Q: An aspartate on a strand of riboflavin kinase puts a negative charge beside a patch of nonpolar helix residues. How does a nanobody engage that site?

The target sequence is MKFSAHVISGTGKGKKLGFPTLNLEMSEVPEIEEGVYSCFARLGKGGIRVPAVMHFGSRPTLGTEPSCEVHILDHKIALPPQYLTVELADKIRDIRDFGTSEKLAEQLGKDTEAARAMLCVSC

The starting nanobody is QVQLQESGGGLVQAGGSLRLSCAASGSSFRILRMGWYRQAPGKEREFVAGINLVGTTYYADSVKGRFTISRDNAKNTVYLQMNSLKPEDTAVYYCAVRDNSRPGGLRFDGGSFQYWGQGTQVTVSS

In silico complex, binder last:
């Protein structure tokens, strides 16, 4: 599944945990199950295609409203693009409450490693 | 080309247990999802259970609490522990897998899997 959505302002909570995200306009995300997904993201028109993790839904550990957030793997974004094109690959896990932000951060690290393992197609 | 070898089917009395196994071999790619489907005579193939690379599991409502799926990533093998078997569980059970050769499905239904086993018969007598 492949879709494009505009990048919007977020809360910055992922960045504080060491996992900065690009937030997507929810009305432009297709109807899929909430969850954490491995994906590829293309940064704007003609941009590079990079591995990423997409979080779609709430983050109960942080008490946030539902959102769609994309964490780019191993690449820093100097200037956020106006939109992303997302190519979903596989579901990593369901949304869960991890109790503490420290345990959430540990899980976000595991999600990143899972995405690397899942996305190694034609690499 | 992925090859799937199923085992563990057979005849069992109601209330009994069976353990199915399916080993995947021959893939140049990582096996992402492994699962079990079943088909009773005259019925459509239905999802039973699935497990992804990181151990996230999914079950059909009809088997929740009775069946347990697991996998051994080193052996590329998926298992289905079937407890409290009922005559309604009688079917041919198919192993199914998906590798990472292409971007793909976000669901455990039949559209998400690329390779299918030949099936193993499970018969539950009353």
């Amino acid at each position: 599944m492949k879709f494009s959505a505009h990048v919007i302002s977020g809360t910055g909570k992922g960045k504080k945990l060491g996992f900065p995200t690009l937030n997507l306009e929810m009305s432009e995300v297709p109807e899929i199950e909430e969850g954490v997904y491995s994906c590829f993201a293309r940064l704007g028109k003609g941009g590079i295609r990079v591995p990423a993790v997409m979080h779609f839904g709430s983050r109960p550990t942080l008490g946030t409203e539902p959102s769609c957030e994309v964490h780019i793997l191993d690449h820093k974004i100097a200037l956020p693009p106006q939109y992303l094109t997302v190519e979903l690959a596989d579901k990593i896990r369901d949304i869960r409450d991890f109790g503490t932000s420290e345990k959430l951060a540990e899980q976000l690290g595991k999600d990143t490693e899972a995405a690397r393992a899942m996305l190694c197609v034609s690499c | 080309q992925v090859q799937l070898q199923e085992s563990g089917g057979g005849l069992v009395q109601a209330g009994g247990s069976l353990r199915l196994s399916c080993a995947a071999s021959g893939s140049s790619f990582r096996i992402l999802r492994m699962g079990w489907y079943r088909q009773a005579p005259g019925k459509e193939r239905e999802f039973v259970a699935g497990i992804n690379l990181v151990g996230t599991t999914y079950y059909a409502d009809s088997v929740k609490g009775r069946f347990t799926i697991s996998r051994d990533n080193a052996k590329n093998t998926v298992y289905l522990q079937m407890n409290s078997l009922k005559p309604e569980d009688t079917a041919v059970y198919y192993c199914a897998v998906r590798d990472n050769s292409r971007p793909g499905g976000l669901r455990f239904d039949g559209g998400s899997f690329q390779y299918w086993g030949q099936g193993t018969q499970v018969t539950v007598s009353s």

Numbering runs sequentially along each chain, without an antibody scheme.

A: All structures and binding outcomes here are predictions, with no measurements behind them. That aspartate, Asp90, forms a salt bridge with the binder's Arg33 in CDR1. In CDR2, Asn52 and Thr56 hydrogen-bond to the target strand's backbone. Binder residues Arg30, Leu32, Leu53 and Val54 rest against the helix, while Leu106 in CDR3 covers target Tyr37, Leu88 and Asp90.

Q: With that as the working design, what does L53H/G104N do?

A: It ranks far worse. Binder Leu53 originally lies against target Ala117, and Gly104 in CDR3 grazes target Leu88 and Ala89. The variant cannot be placed reliably. Histidine may be too polar for the alanine, or the loop may need glycine's flexibility.

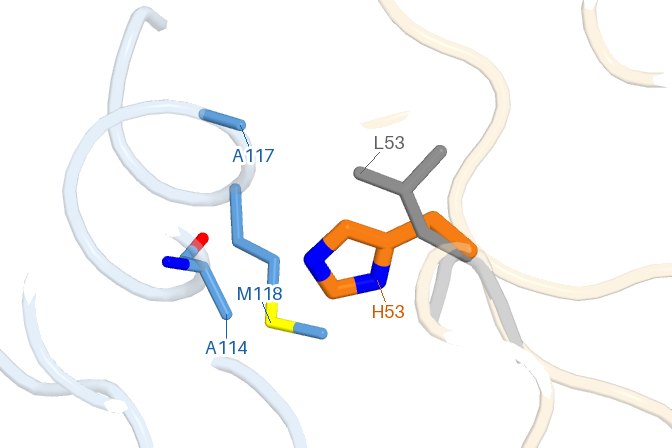
L53H is overlaid on the earlier pose near target Ala114, Ala117 and Met118, with the old side chain gray, the new one orange and target residues blue. Only one of the repeated predictions is pictured each time, with dashes for its possible hydrogen bonds; the description keeps to bonds found in a majority of the models.

Q: What about R30W/N52W?

A: It is predicted to bind far worse, with no dependable pose. In the working design, Arg30 leans on target Ala117, and Asn52 hydrogen-bonds to the backbone of target Lys91 and Ile92. Tryptophan probably cannot reproduce the small amide's geometry, though either substitution could be responsible.

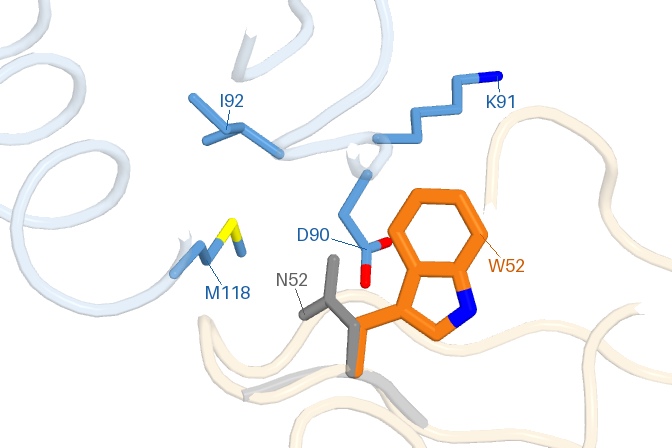
N52W is overlaid on the earlier pose beside target Asp90, Lys91, Ile92 and Met118.

Q: How does Y58Q/G104Q fare?

A: It underperforms badly in silico. Binder Tyr58 in CDR2 only brushes target Lys91, and Gly104 is similarly peripheral. Such light contacts do not explain the drop, and the new pose is uncertain.

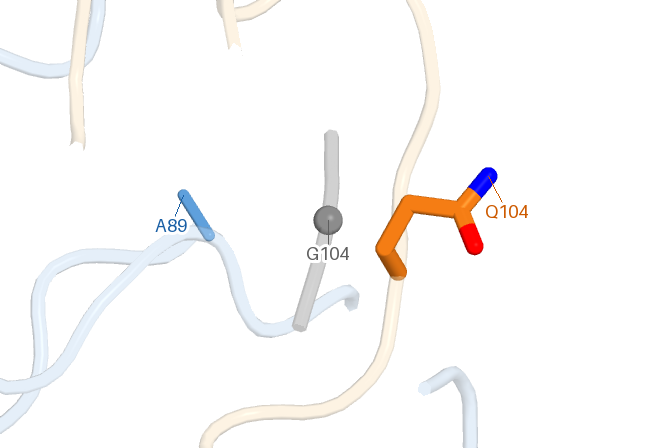
G104Q is shown with target Ala89.

Q: And Y58L/N100T?

A: The modelled interaction gets much weaker. Like Tyr58, binder Asn100 in CDR3 starts with only glancing contact, in its case with target Ala117, Met118 and Cys120. Without a trustworthy pose for the variant, the cause remains unclear.

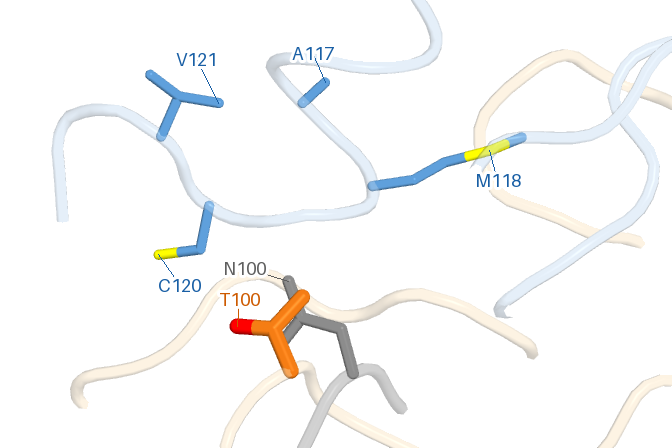
N100T appears near target Ala117, Met118, Cys120 and Val121.

Q: What happens with N100I/P103Y, both in CDR3?

A: This design ranks worse. Binder Asn100 skims the helix end and Pro103 hardly reaches target Glu87 and Leu88, while their replacements cannot be located with confidence. Losing an amide and a rigid proline might reshape the loop.

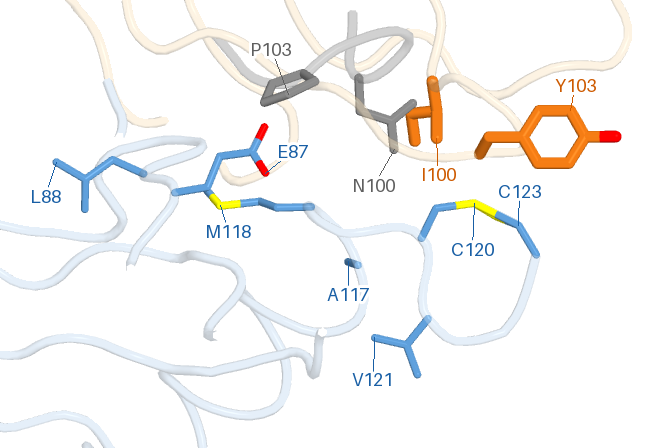
N100I/P103Y is shown with target residues including Glu87, Leu88, Ala117 and Met118.

Q: What comes of R33I/N52Y?

A: It is expected to be a much weaker binder, so the starting sequence remains the working design. No reliable pose emerges. Isoleucine cannot replace binder Arg33's salt bridge to target Asp90, and tyrosine may be too large where Asn52 meets the target backbone. Either loss could matter.

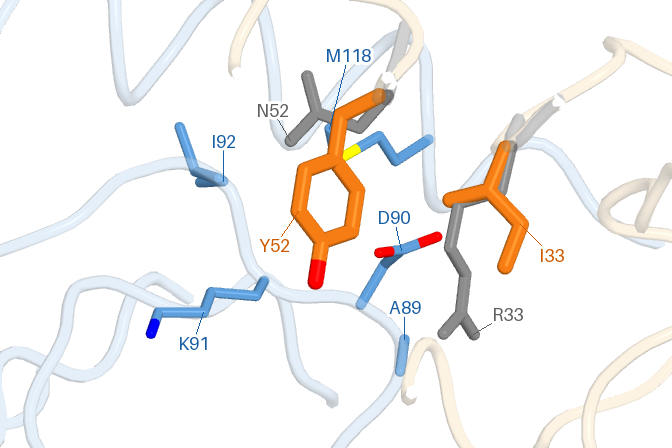
R33I/N52Y is overlaid on the earlier pose near target Asp90, Lys91 and Ile92.

Q: How about L53F/P103I?

A: It outperforms the start in silico and becomes the working design. Binder Phe53 keeps leucine's contact with target Ala117, while Ile103 settles against target Phe40, Glu87 and Ala89. A branched hydrocarbon plausibly covers that patch better than proline, although neither substitution is tested alone.

The pose also shifts. Binder Leu32 gains contact with target Ala89, Asn100 hydrogen-bonds to the backbone of target Met118, and Gly104 forms a backbone-to-backbone hydrogen bond with target Lys2. In exchange, binder Arg30 stops packing against Ala117, and Leu106 leaves target Tyr37 and Leu88.

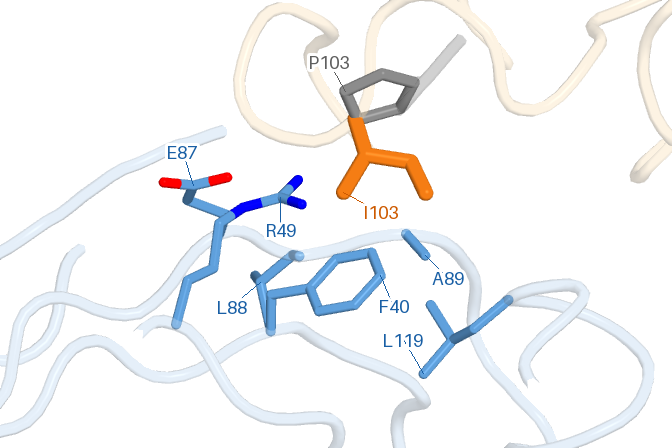
P103I is shown among target Phe40, Arg49, Glu87, Leu88, Ala89 and Leu119.

Q: From there, what does Y58W/G105R do?

A: The modelled interaction gets stronger, and both substitutions join the working design. Binder Tyr58 by now rests against target Lys91; tryptophan keeps that contact and adds a hydrogen bond to target Asp94. Its broad ring and NH donor seem suited to this pair. Binder Arg105, like the glycine before it, only grazes target Met1, and Leu32 gains contact with target Asp90. The contacts point toward Trp58 without isolating its effect.

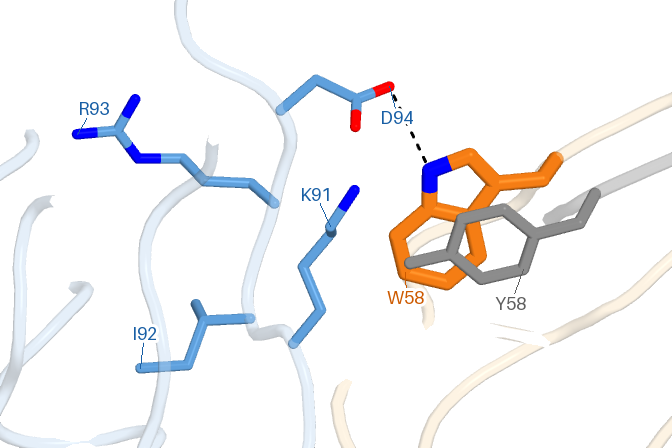
Y58W appears beside target Lys91, Ile92, Arg93 and Asp94.

Q: What is the result of R30K/T56N?

A: It is predicted to bind worse. Binder Arg30 now hydrogen-bonds to the backbone of target Ala117, and lysine does too. Binder Asn56 preserves threonine's bond to the backbone of target Ile92 but loses its packing against Arg93. Elsewhere, binder Phe108 loses contact with target Ala89. Since those hydrogen bonds survive, reduced packing may be the cost.

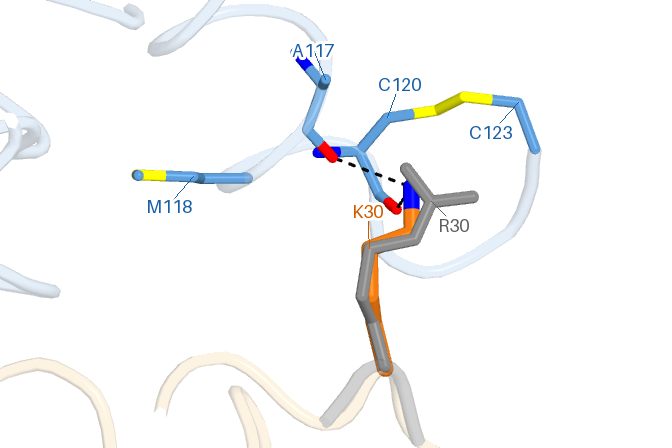
R30K is shown near target Ala117, Met118, Cys120 and Cys123.

Q: And R33V/F108L?

A: That design ranks far worse, and its placement is unresolved. Valine removes the charge that binder Arg33 offers target Asp90. Leucine shrinks Phe108, a CDR3 ring lying across target Tyr37, Leu88, Ala89 and Asp90. This pair alone cannot separate the two effects.

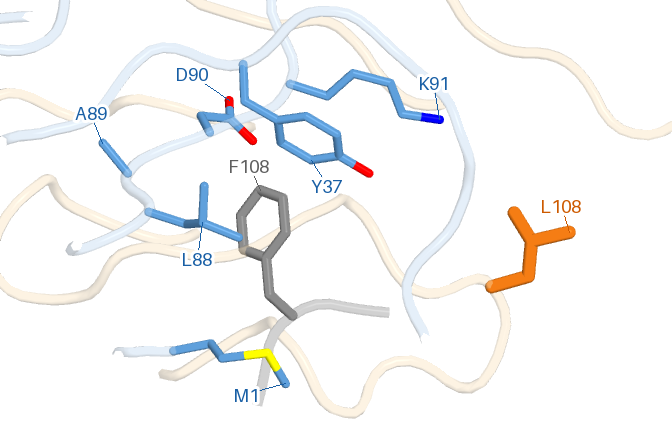
F108L is overlaid on the earlier pose near target Tyr37, Leu88, Ala89 and Asp90.

Q: Where does L32R/R105Y land?

A: A much weaker binder is expected. Binder Leu32 nestles against target Ala89, Asp90 and Met118, whereas Arg105 scarcely meets target Met1. A long, charged arginine may fit poorly in leucine's place despite the nearby aspartate, but the pose is too uncertain to confirm this.

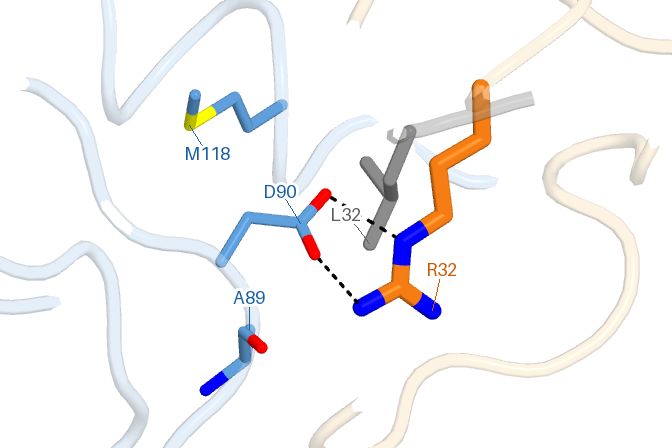
L32R is shown with target Ala89, Asp90 and Met118.

Q: What about I103V/F108L?

A: It ranks about the same, and the working design stays as it is. Binder Val103 retains isoleucine's contacts with target Phe40, Glu87 and Ala89. Binder Leu108 keeps target Tyr37, Leu88 and Ala89 but loses Asp90, while Gly104 gains a backbone hydrogen bond with target Met1. Leucine's acceptability here suggests that losing Arg33 is the main problem in R33V/F108L.

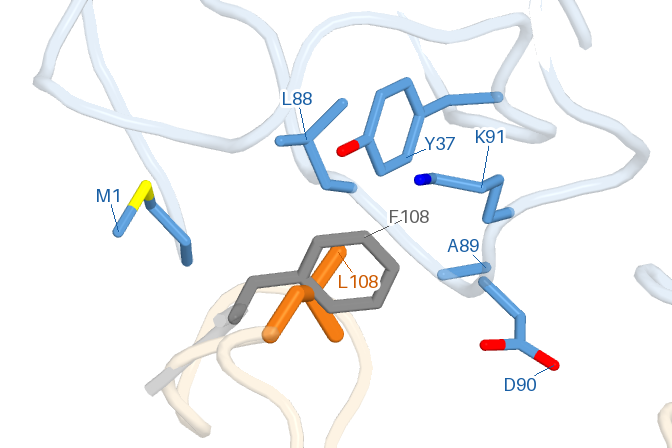
F108L appears among target Met1, Tyr37, Leu88, Ala89, Asp90 and Lys91.

Q: How does R30L/I103W compare?

A: It underperforms by a wide margin in silico, with no settled pose. At binder position 30, leucine's side chain cannot hydrogen-bond to the backbone of target Ala117. At 103, tryptophan may overfill the space by target Phe40 that accepts isoleucine or valine. Both could contribute.

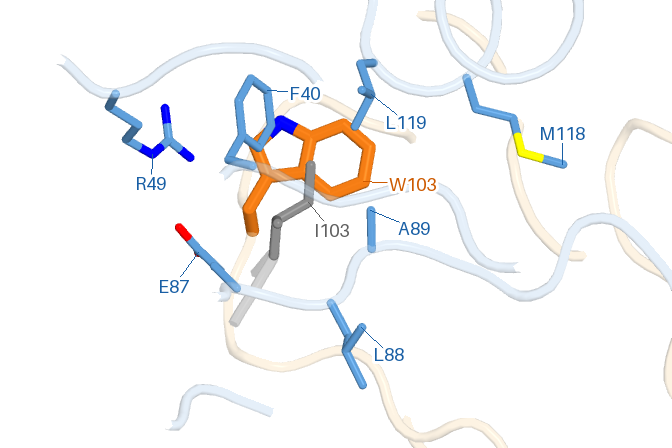
I103W is shown with target residues including Phe40, Arg49, Glu87 and Ala89.

Q: What does L32P/R105S give?

A: The modelled interaction becomes far weaker, and the new contacts are uncertain. Proline could distort CDR1 and sacrifice Leu32's packing against target Ala89, Asp90 and Met118. Binder Arg105 has little contact to lose, so position 32 is the likelier cause, though both designs that change it also change 105.

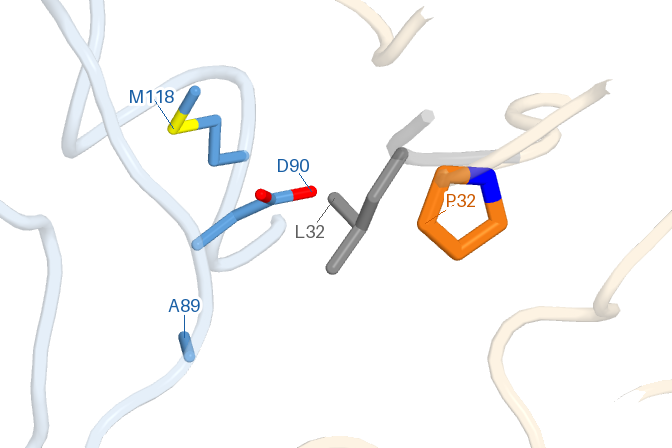
L32P appears beside target Ala89, Asp90 and Met118.

Q: And R30F/N52M?

A: It is predicted to bind far worse and lacks a credible pose. Binder Arg30 bonds to the target backbone at Ala117; Asn52 does so at Lys91 and Ile92 while touching Met118. Neither new side chain can donate a hydrogen bond, which may explain the drop without showing which position matters more.

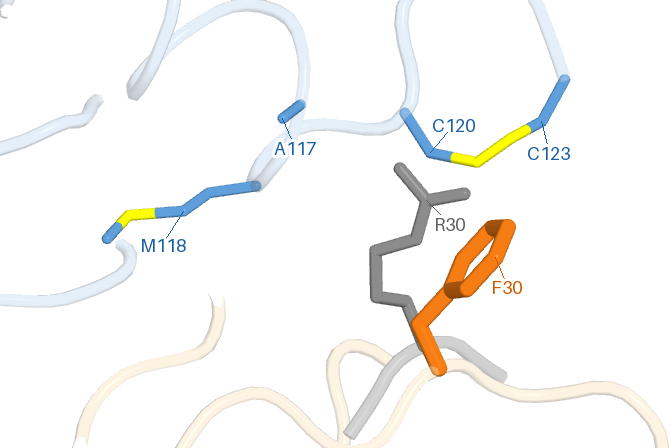
R30F is overlaid on the earlier pose near target Ala117, Met118, Cys120 and Cys123.

Q: Which design ranks best overall?

A: The one carrying L53F/Y58W/P103I/G105R, which ranks far better than the start and has a confidently predicted interface.

Its sequence is QVQLQESGGGLVQAGGSLRLSCAASGSSFRILRMGWYRQAPGKEREFVAGINFVGTTWYADSVKGRFTISRDNAKNTVYLQMNSLKPEDTAVYYCAVRDNSRIGRLRFDGGSFQYWGQGTQVTVSS

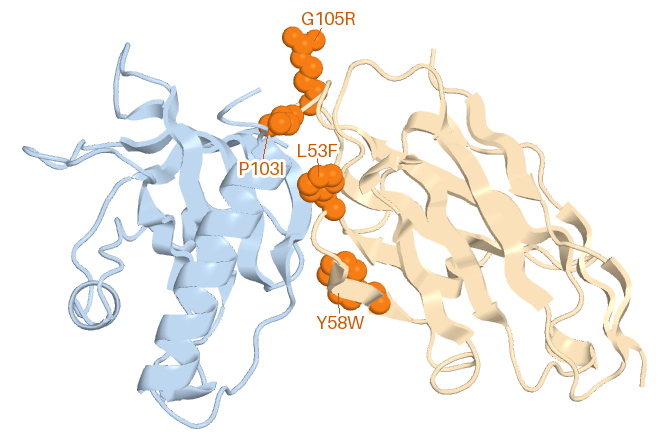
The whole complex shows the target in pale blue and the binder in pale orange, with side chains that differ from the start as orange spheres.

Q: What does this target want from a binder?

A: The predictions favor precise polar contacts along the strand, surrounded by nonpolar packing. On the binder, that means Arg33 and Arg98 pairing with target Asp90, and compact Asn52 and Thr56 bonding to the neighboring backbone. Leu32, Phe53 and Val54 cover the target helix, whose backbone also bonds to Arg30 and Asn100.

They also favor tryptophan at binder position 58, beside target Lys91 and Asp94, isoleucine or valine at 103, and phenylalanine or leucine at 108. Binder Gly104 and Leu106 add backbone hydrogen bonds to the target's N-terminus.

Because the substitutions come in pairs, individual preferences remain inferences. Still, the predictions argue against removing the charge at 33, putting large or nonpolar residues at 52, making 30 hydrophobic, placing arginine or proline at 32, replacing Gly104, or installing a bulky aromatic at 103.